# Exploring a nanobody interface with a MerR regulator

The starting nanobody sits against a largely helical surface of its target, a MerR family transcriptional regulator from Rhodomicrobium. All structures and outcomes here come from computer predictions assessed at the interface, not from measurements.

Target: MTAVRQRAKADSSESEKLYGIAELAAELGITARAIRFYEAKELLAPVRANGGRVYTRRDRARLKLILRAKSIGFSLAEVQQFLELYGSRGEGRPLQVSFLADRSAAMIAELEQKQADIVKTLEELRDIHAQCLRFLAEDGTPCKTAGDGEAADAPHKKSRRTAG

Starting nanobody: QVQLQESGGGLVQPGGSLRLSCAASGFIFFFLELRWYRQAPGEEREFVAFIGLDPSDTNYADSVKGRFTISRDNGKNTLYLQMNSLKPEDTAVYFCVAEDFDGRQSWGQGTQVTVSS

In silico complex, binder last:
């Protein structure tokens, strides 16, 4: 109800609505420390009121954008660059769209490469598994740690110890 | 400048259903927070529903909870409002509203919904 009331009531006067850091942190499910971190990066422009730092509706909108963009894989530097391209009146919107086109293409290429790597790993693992099954079927030798990934052969130690 | 166009309004009997659509252009739809408002004759505009950048972030006015469902299709740049179990009190002009990452709001021209027997 509070968030709904704020949206409904503030639509015509949103430039005057102010938010406390605890209120924003609770609404967005993040810590006050994270909000101050974004402020230190100059992505937010809080003002002082009643002895405290308060945030504007624009700050809230930018914070929501930051969180969403990061959730799909954009770096904070990329979000900062995107916002800076907008300009004081939105004159940089075509540049913002071009930036997103370039960054999304790069992200797609990166994900395609990761997909190819996963396919290659699966092929290797399936081959290893089949070899193990053939060995067990032909010889019946007990294999304590056949799936352990013994690489250069340690003394079969048991998995390593490389706990991670 | 975000541009919004509502459609899907009309006349329906009590208990009926309608689905409103709002097509958006002029900005990247993915980055818009979206709302439905309505205004009955002689009344102030009333909040109906909200959907955030995260589509699971939704909220509804008490008067429509359980009957209306807001959704968005980012692939079609379209916001929806599914209205079920319509009542005469739902009669109003329904507006689509978008808010960008600068906090600026844009309003559609509205679509009329009339619920009468």
């Amino acid at each position: 109800m509070t968030a709904v009331r704020q949206r409904a009531k503030a639509d015509s006067s949103e430039s005057e609505k102010l938010y406390g850091i605890a209120e924003l942190a609770a609404e967005l499910g993040i810590t006050a420390r994270a909000i101050r971190f974004y402020e230190a990066k100059e992505l937010l422009a809080p003002v002082r009121a009643n002895g405290g730092r308060v945030y504007t509706r624009r700050d809230r909108a930018r914070l929501k954008l930051i969180l969403r963009a990061k959730s799909i894989g954009f770096s904070l530097a990329e979000v900062q660059q995107f916002l800076e391209l907008y300009g004081s009146r939105g004159e940089g919107r075509p540049l913002q769209v071009s930036f997103l086109a370039d960054r999304s293409a790069a992200m797609i290429a990166e994900l395609e490469q990761k997909q190819a790597d996963i396919v290659k790993t699966l092929e290797e693992l399936r081959d290893i598994h089949a070899q193990c099954l053939r060995f067990l079927a032909e010889d019946g030798t007990p294999c304590k740690t056949a799936g352990d990934g013994e690489a250069a052969d340690a003394p079969h130690k048991k998995s390593r110890r490389t706990a991670g | 400048q975000v541009q919004l166009q509502e459609s899907g309004g009309g006349l329906v009997q009590p208990g009926g259903s309608l689905r409103l659509s709002c097509a958006a252009s002029g900005f990247i739809f993915f980055f818009l927070e979206l709302r439905w408002y309505r205004q009955a004759p002689g009344e102030e505009r009333e909040f109906v529903a909200f959907i955030g950048l995260d589509p699971s972030d939704t909220n509804y006015a008490d008067s429509v909870k359980g009957r209306f469902t807001i959704s968005r299709d980012n692939g079609k740049n379209t916001l929806y409002l599914q209205m079920n179990s319509l009542k005469p009190e739902d009669t109003a002009v329904y507006f689509c509203v978008a808010e960008d990452f600068d906090g600026r709001q844009s309003w559609g021209q509205g679509t009329q919904v009339t619920v009468s027997s």

Numbering runs sequentially along each chain, not by an antibody scheme. In the binder's CDR1 loop, F27, I28, F30 and F31 together cover target L65, R68, R93, V97 and L100. In CDR3, binder F101 rests against target L65, F82, L83 and Y86. Binder E33, E99 and D102 form salt bridges with the target's basic K64, R57, R58 and R62. Each mutant is built on and compared with the baseline, the best design so far.

## F30G

What happens when binder position 30 loses its side chain? Predicted affinity decreases, and F30 stays. Its ring lies against target R68 in the baseline, whereas the glycine mutant cannot be placed reliably. Glycine offers little packing surface and makes a loop more flexible, either of which could explain the loss.

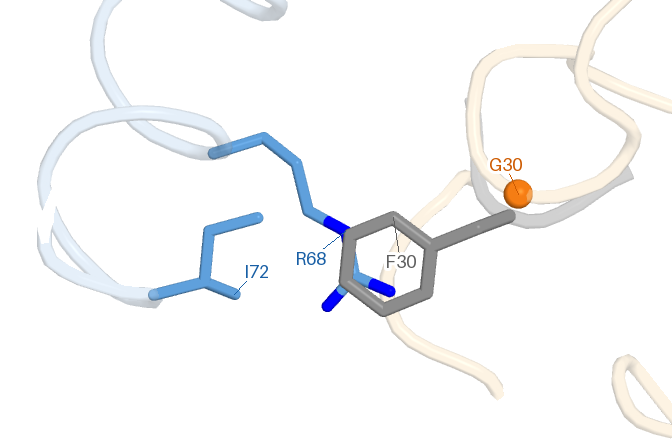
Binder F30G beside target R68 and I72, with the old side chain gray, the new one orange and target residues blue. Dashes in these pictures mark polar contacts in a single prediction; the description keeps to bonds found in a majority of the models.

## F101H

How does histidine compare with phenylalanine at binder position 101? The modelled interaction gets much stronger, and this mutant becomes the baseline. H101 keeps the packing against target L65, F82, L83 and Y86 and adds a hydrogen bond to target Q96. A flat ring with polar atoms probably suits this hydrophobic patch with a polar edge. Contacts also change elsewhere, with binder F27 reaching target Q96 and binder D100 settling against target Y86.

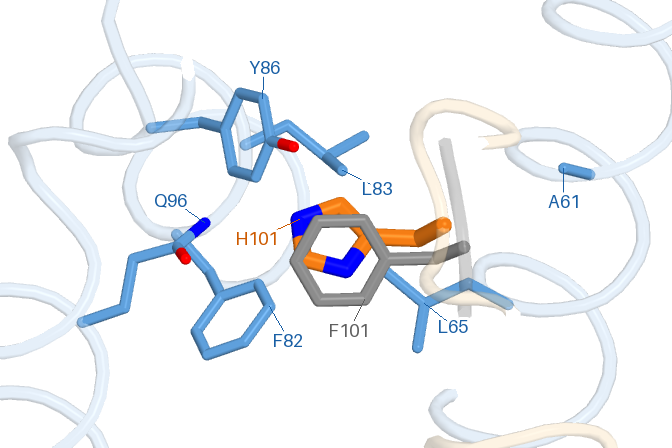
Binder F101H among target L65, F82, L83, Y86 and Q96.

## F30W+E99D

What comes of pairing a larger ring with a shorter acid? The mutant is far inferior by the score and is dropped. Binder W30 retains the contacts of F30 with target R68 and I72 and adds A69, while binder D99 keeps the salt bridge to target R57. Binder Q1 loses a hydrogen bond to target R93, but the contacts do not explain so large a decline.

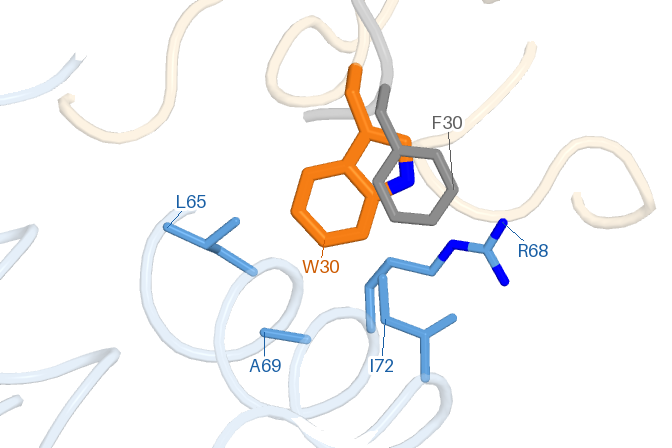
Binder F30W near target L65, R68, A69 and I72.

## F27Y+F31S

How does CDR1 respond to two hydroxyl-bearing residues? The predicted effect is strongly negative, so both phenylalanines remain. In the baseline, binder F27 lies against target R93, Q96 and V97, and binder F31 against target L65, F82 and L100. The mutant has no dependable modelled position. Putting a small polar serine on a hydrophobic patch is a plausible cause, though the tyrosine may contribute.

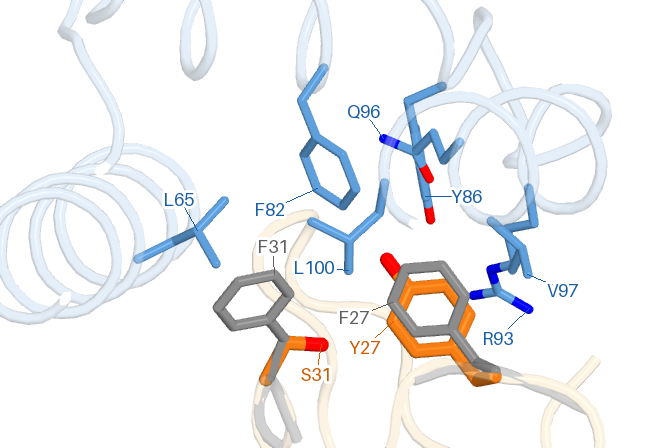
Binder F27Y+F31S laid onto the baseline's pose, with target L65, F82, R93, Q96, V97 and L100.

## D102E+Q105E

What do two glutamates do in CDR3? Predicted affinity increases, and both enter the baseline. Binder D102 bridges only to target R58 in the preceding baseline, while the longer E102 reaches R62 as well and still packs against R58 and Y86. Binder Q105 merely grazes target D11 and R57, whereas E105 forms a salt bridge with R57. Both acids appear to suit this arginine cluster, but their contributions cannot be separated.

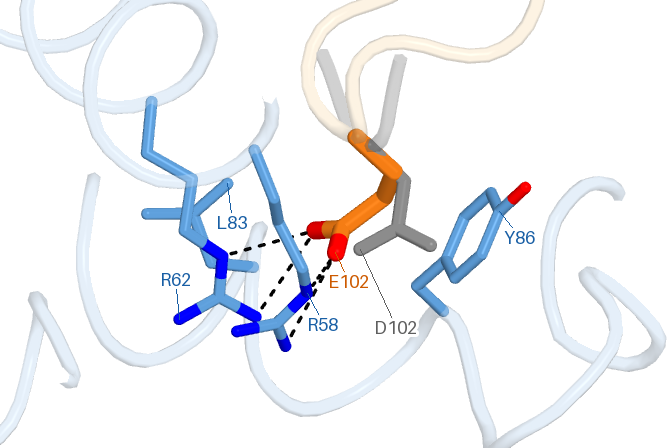
Binder D102E with target R58, R62, L83 and Y86.

## E102M+G103K

What if methionine and lysine occupy binder positions 102 and 103? The mutant is predicted to bind far worse and is discarded. In the baseline, binder E102 pairs with target R58 and R62, and the backbone of binder G103 hydrogen-bonds to target R57. The mutant's placement is uncertain, but removing an acid while adding a positive charge probably works against these arginines.

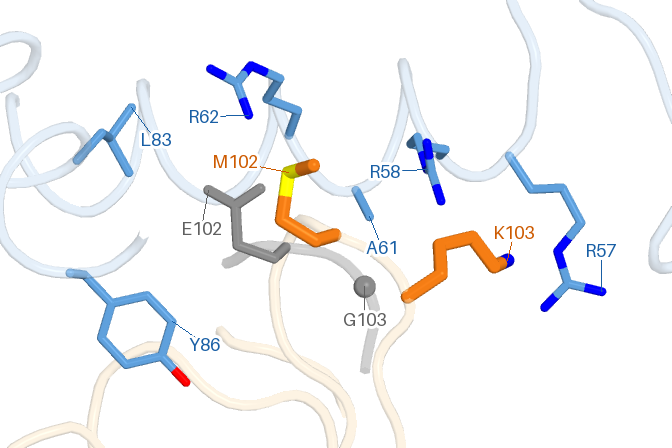
Binder E102M+G103K near target R57, R58, R62 and Y86.

## L32F+G103L

Does more hydrophobic bulk at binder positions 32 and 103 matter? Predicted affinity is about the same, and the baseline stands. Binder L103 trades glycine's backbone hydrogen bond to target R57 for packing against R57 and R58. Binder L32 has no consistent contact, and F32 only brushes target R93. Binder F27 and E33 lose some packing, so gains and losses may cancel.

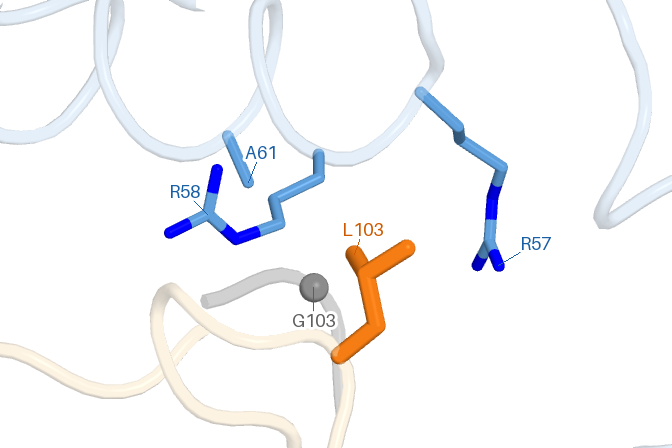
Binder G103L beside target R57, R58 and A61.

## E99G+H101N

What follows when two CDR3 side chains shrink? The modelled interaction gets much weaker, and neither change is kept. In the baseline, binder E99 pairs with target R57, while binder H101 packs into the patch around target L65 and hydrogen-bonds to target Q96. No trustworthy arrangement emerges for the mutant. Asparagine can form hydrogen bonds but lacks a ring, and glycine has no charge, so either could be responsible.

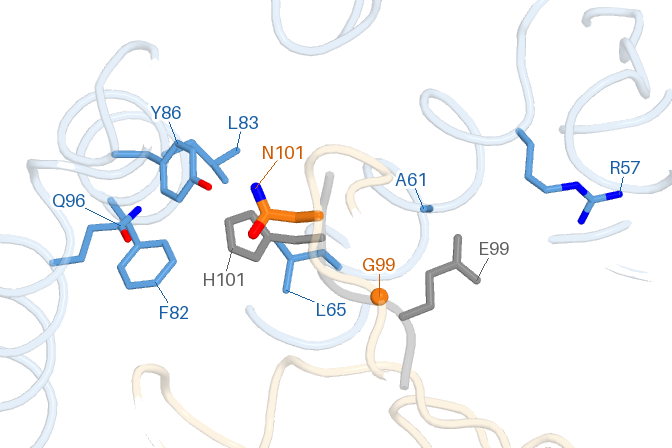
Binder E99G+H101N with target R57, L65, F82, L83, Y86 and Q96.

## F27L

How does leucine fare at binder position 27? It is inferior by the score, and F27 stays. The ring spans target R93, Q96 and V97, while leucine reaches only R93. Binder D100, H101 and R104 also lose contacts. This single change suggests that the broad ring both covers the target and helps seat CDR3.

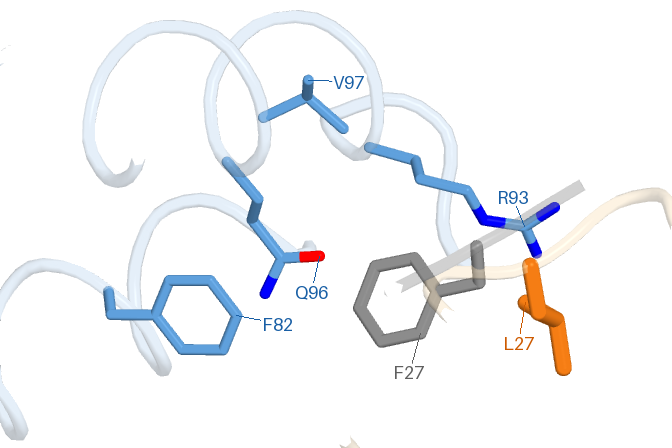
Binder F27L against target F82, R93, Q96 and V97.

## L53W+E105H

What is the effect of new rings in CDR2 and CDR3? Predicted affinity decreases sharply, leaving the baseline in place. Binder W53 keeps the packing of L53 on target K64 and R68 and adds L65, but loses the backbone hydrogen bond to R68. Binder H105 makes a hydrogen bond to target R57 in place of a salt bridge. CDR1 loses some packing too, so both the extra bulk and the missing charge may be costly.

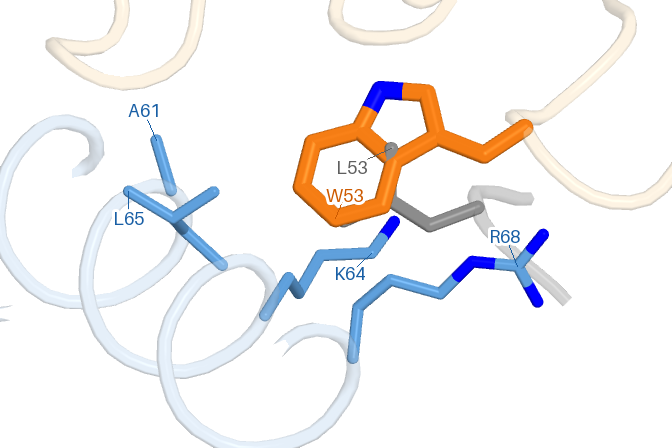
Binder L53W beside target A61, K64, L65 and R68.

## F50Y+D100S

What happens with hydroxyl groups at binder positions 50 and 100? The predicted effect is negative, and the pair is set aside. Binder Y50 gains a hydrogen bond to target K64, which F50 hardly reaches. However, binder D100 has a hydrogen bond to target Y86 and a salt bridge to target R93, whereas S100 only skims target A61. Those losses may outweigh the new bond.

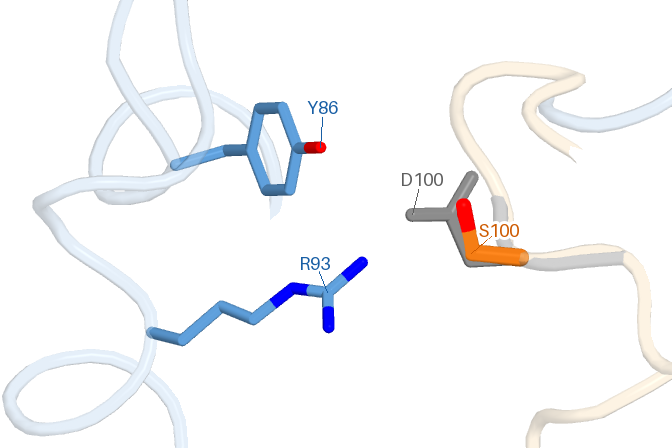
Binder D100S with target Y86 and R93.

## F50I+D100Q

How do isoleucine and glutamine do at the same positions? This mutant is predicted to bind much worse and is not kept. Binder I50 makes no lasting contact. Binder Q100 hydrogen-bonds to target R93, but the salt bridge and the bond to target Y86 are gone, and the nanobody shifts. Both mutants lacking D100 decline, which suggests that the acid matters, although both also alter position 50.

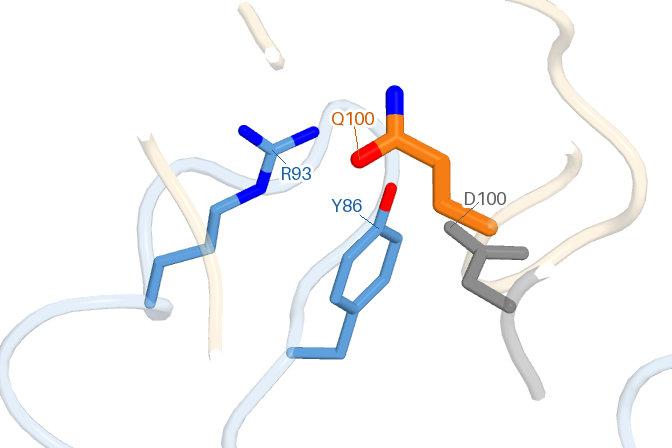
Binder D100Q with target Y86 and R93.

## D57E

Does lengthening an acid in CDR2 make a difference? The predicted effect is roughly neutral, so binder D57 remains. It has no regular partner, while E57 forms a salt bridge with target K64. The contacts do not explain why this brings no gain, though the cost of ordering a flexible side chain may offset the attraction.

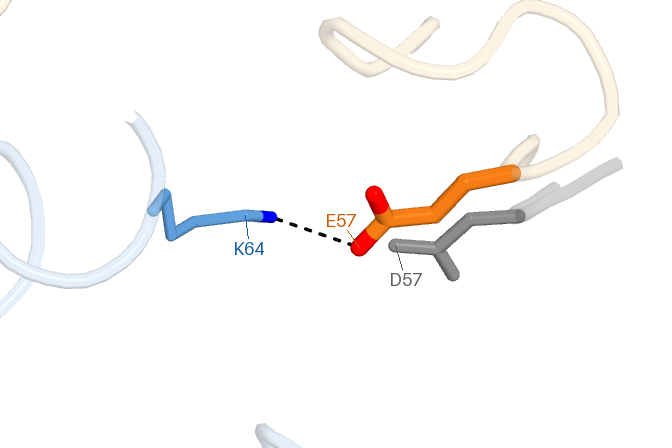
Binder D57E beside target K64.

## F29L+G103L

What results from leucines at binder positions 29 and 103? The mutant is superior by the score and becomes the baseline. Binder L103 again exchanges a backbone hydrogen bond for packing on target R57 and R58, while neither F29 nor L29 steadily touches the target. The nanobody shifts, bringing its V2, F31 and L53 against target R93, A69 and L65, respectively, as binder I28 and E33 lose some packing. Since G103L gives no gain alongside L32F, its partner change seems to matter, perhaps through the shape of CDR1.

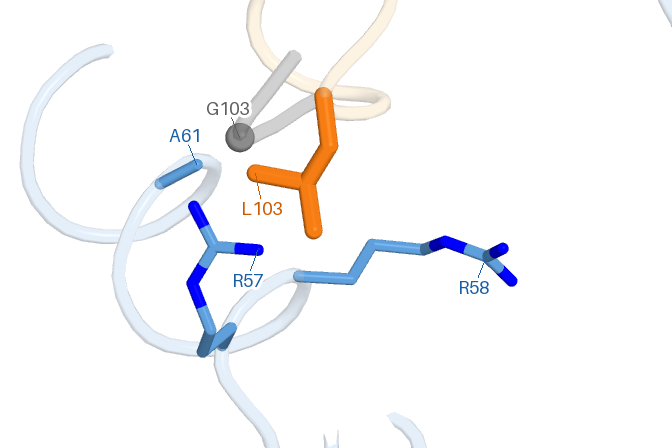
Binder G103L with target R57, R58 and A61.

## V97Y+R104D

What does a charge reversal do alongside a new tyrosine? The modelled interaction is about as strong as before, and neither change is adopted. Binder R104 hydrogen-bonds to target Y86 and the S88 backbone and lies against target R89, whereas D104 forms a salt bridge with target R93. One set of contacts may compensate for the other. Binder position 97 has no stable target contact with either side chain.

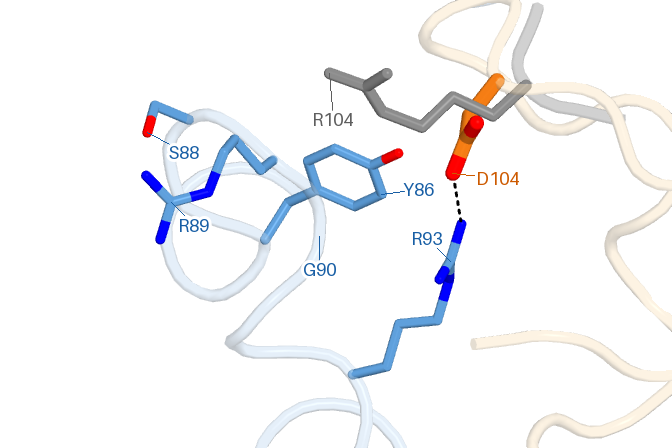
Binder R104D near target Y86, S88, R89, G90 and R93.

## The best design: F29L+F101H+D102E+G103L+Q105E

The overall best design is predicted to bind far better than the start, and its interface is modelled with confidence.

Final nanobody: QVQLQESGGGLVQPGGSLRLSCAASGFILFFLELRWYRQAPGEEREFVAFIGLDPSDTNYADSVKGRFTISRDNGKNTLYLQMNSLKPEDTAVYFCVAEDHELRESWGQGTQVTVSS

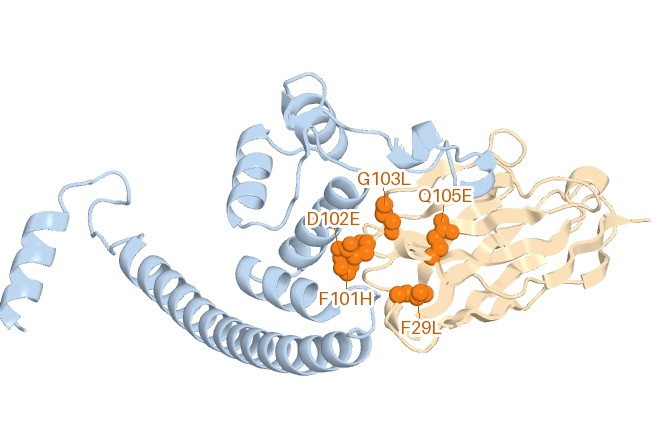
The whole final complex, with the target pale blue, the binder pale orange and side chains that differ from the start as orange spheres.

## What this target wants from a binder

The predictions favor a hydrophobic CDR1 face, with phenylalanines at binder positions 27, 30 and 31, supported by I28 and by L53 in CDR2. At binder position 101 they favor histidine, the clearest gain from a single change. Its ring still packs against the target in the final model, although its hydrogen bond to target Q96 is absent there.

Around this core, the predictions favor acids facing target arginines: binder E99 with R57, D100 with R93, and E102 with R58 and R62. Binder E105, L29 and L103 belong to favorable pairs, but like those acids they are never tested alone. Binder positions 57 and 104 appear more tolerant.

The predictions argue against shrinking the contacting CDR1 rings, and against combinations that remove CDR3 acids or put tryptophan at binder position 30 or 53. An extra contact does not by itself raise predicted affinity, so each change is best judged across the whole interface.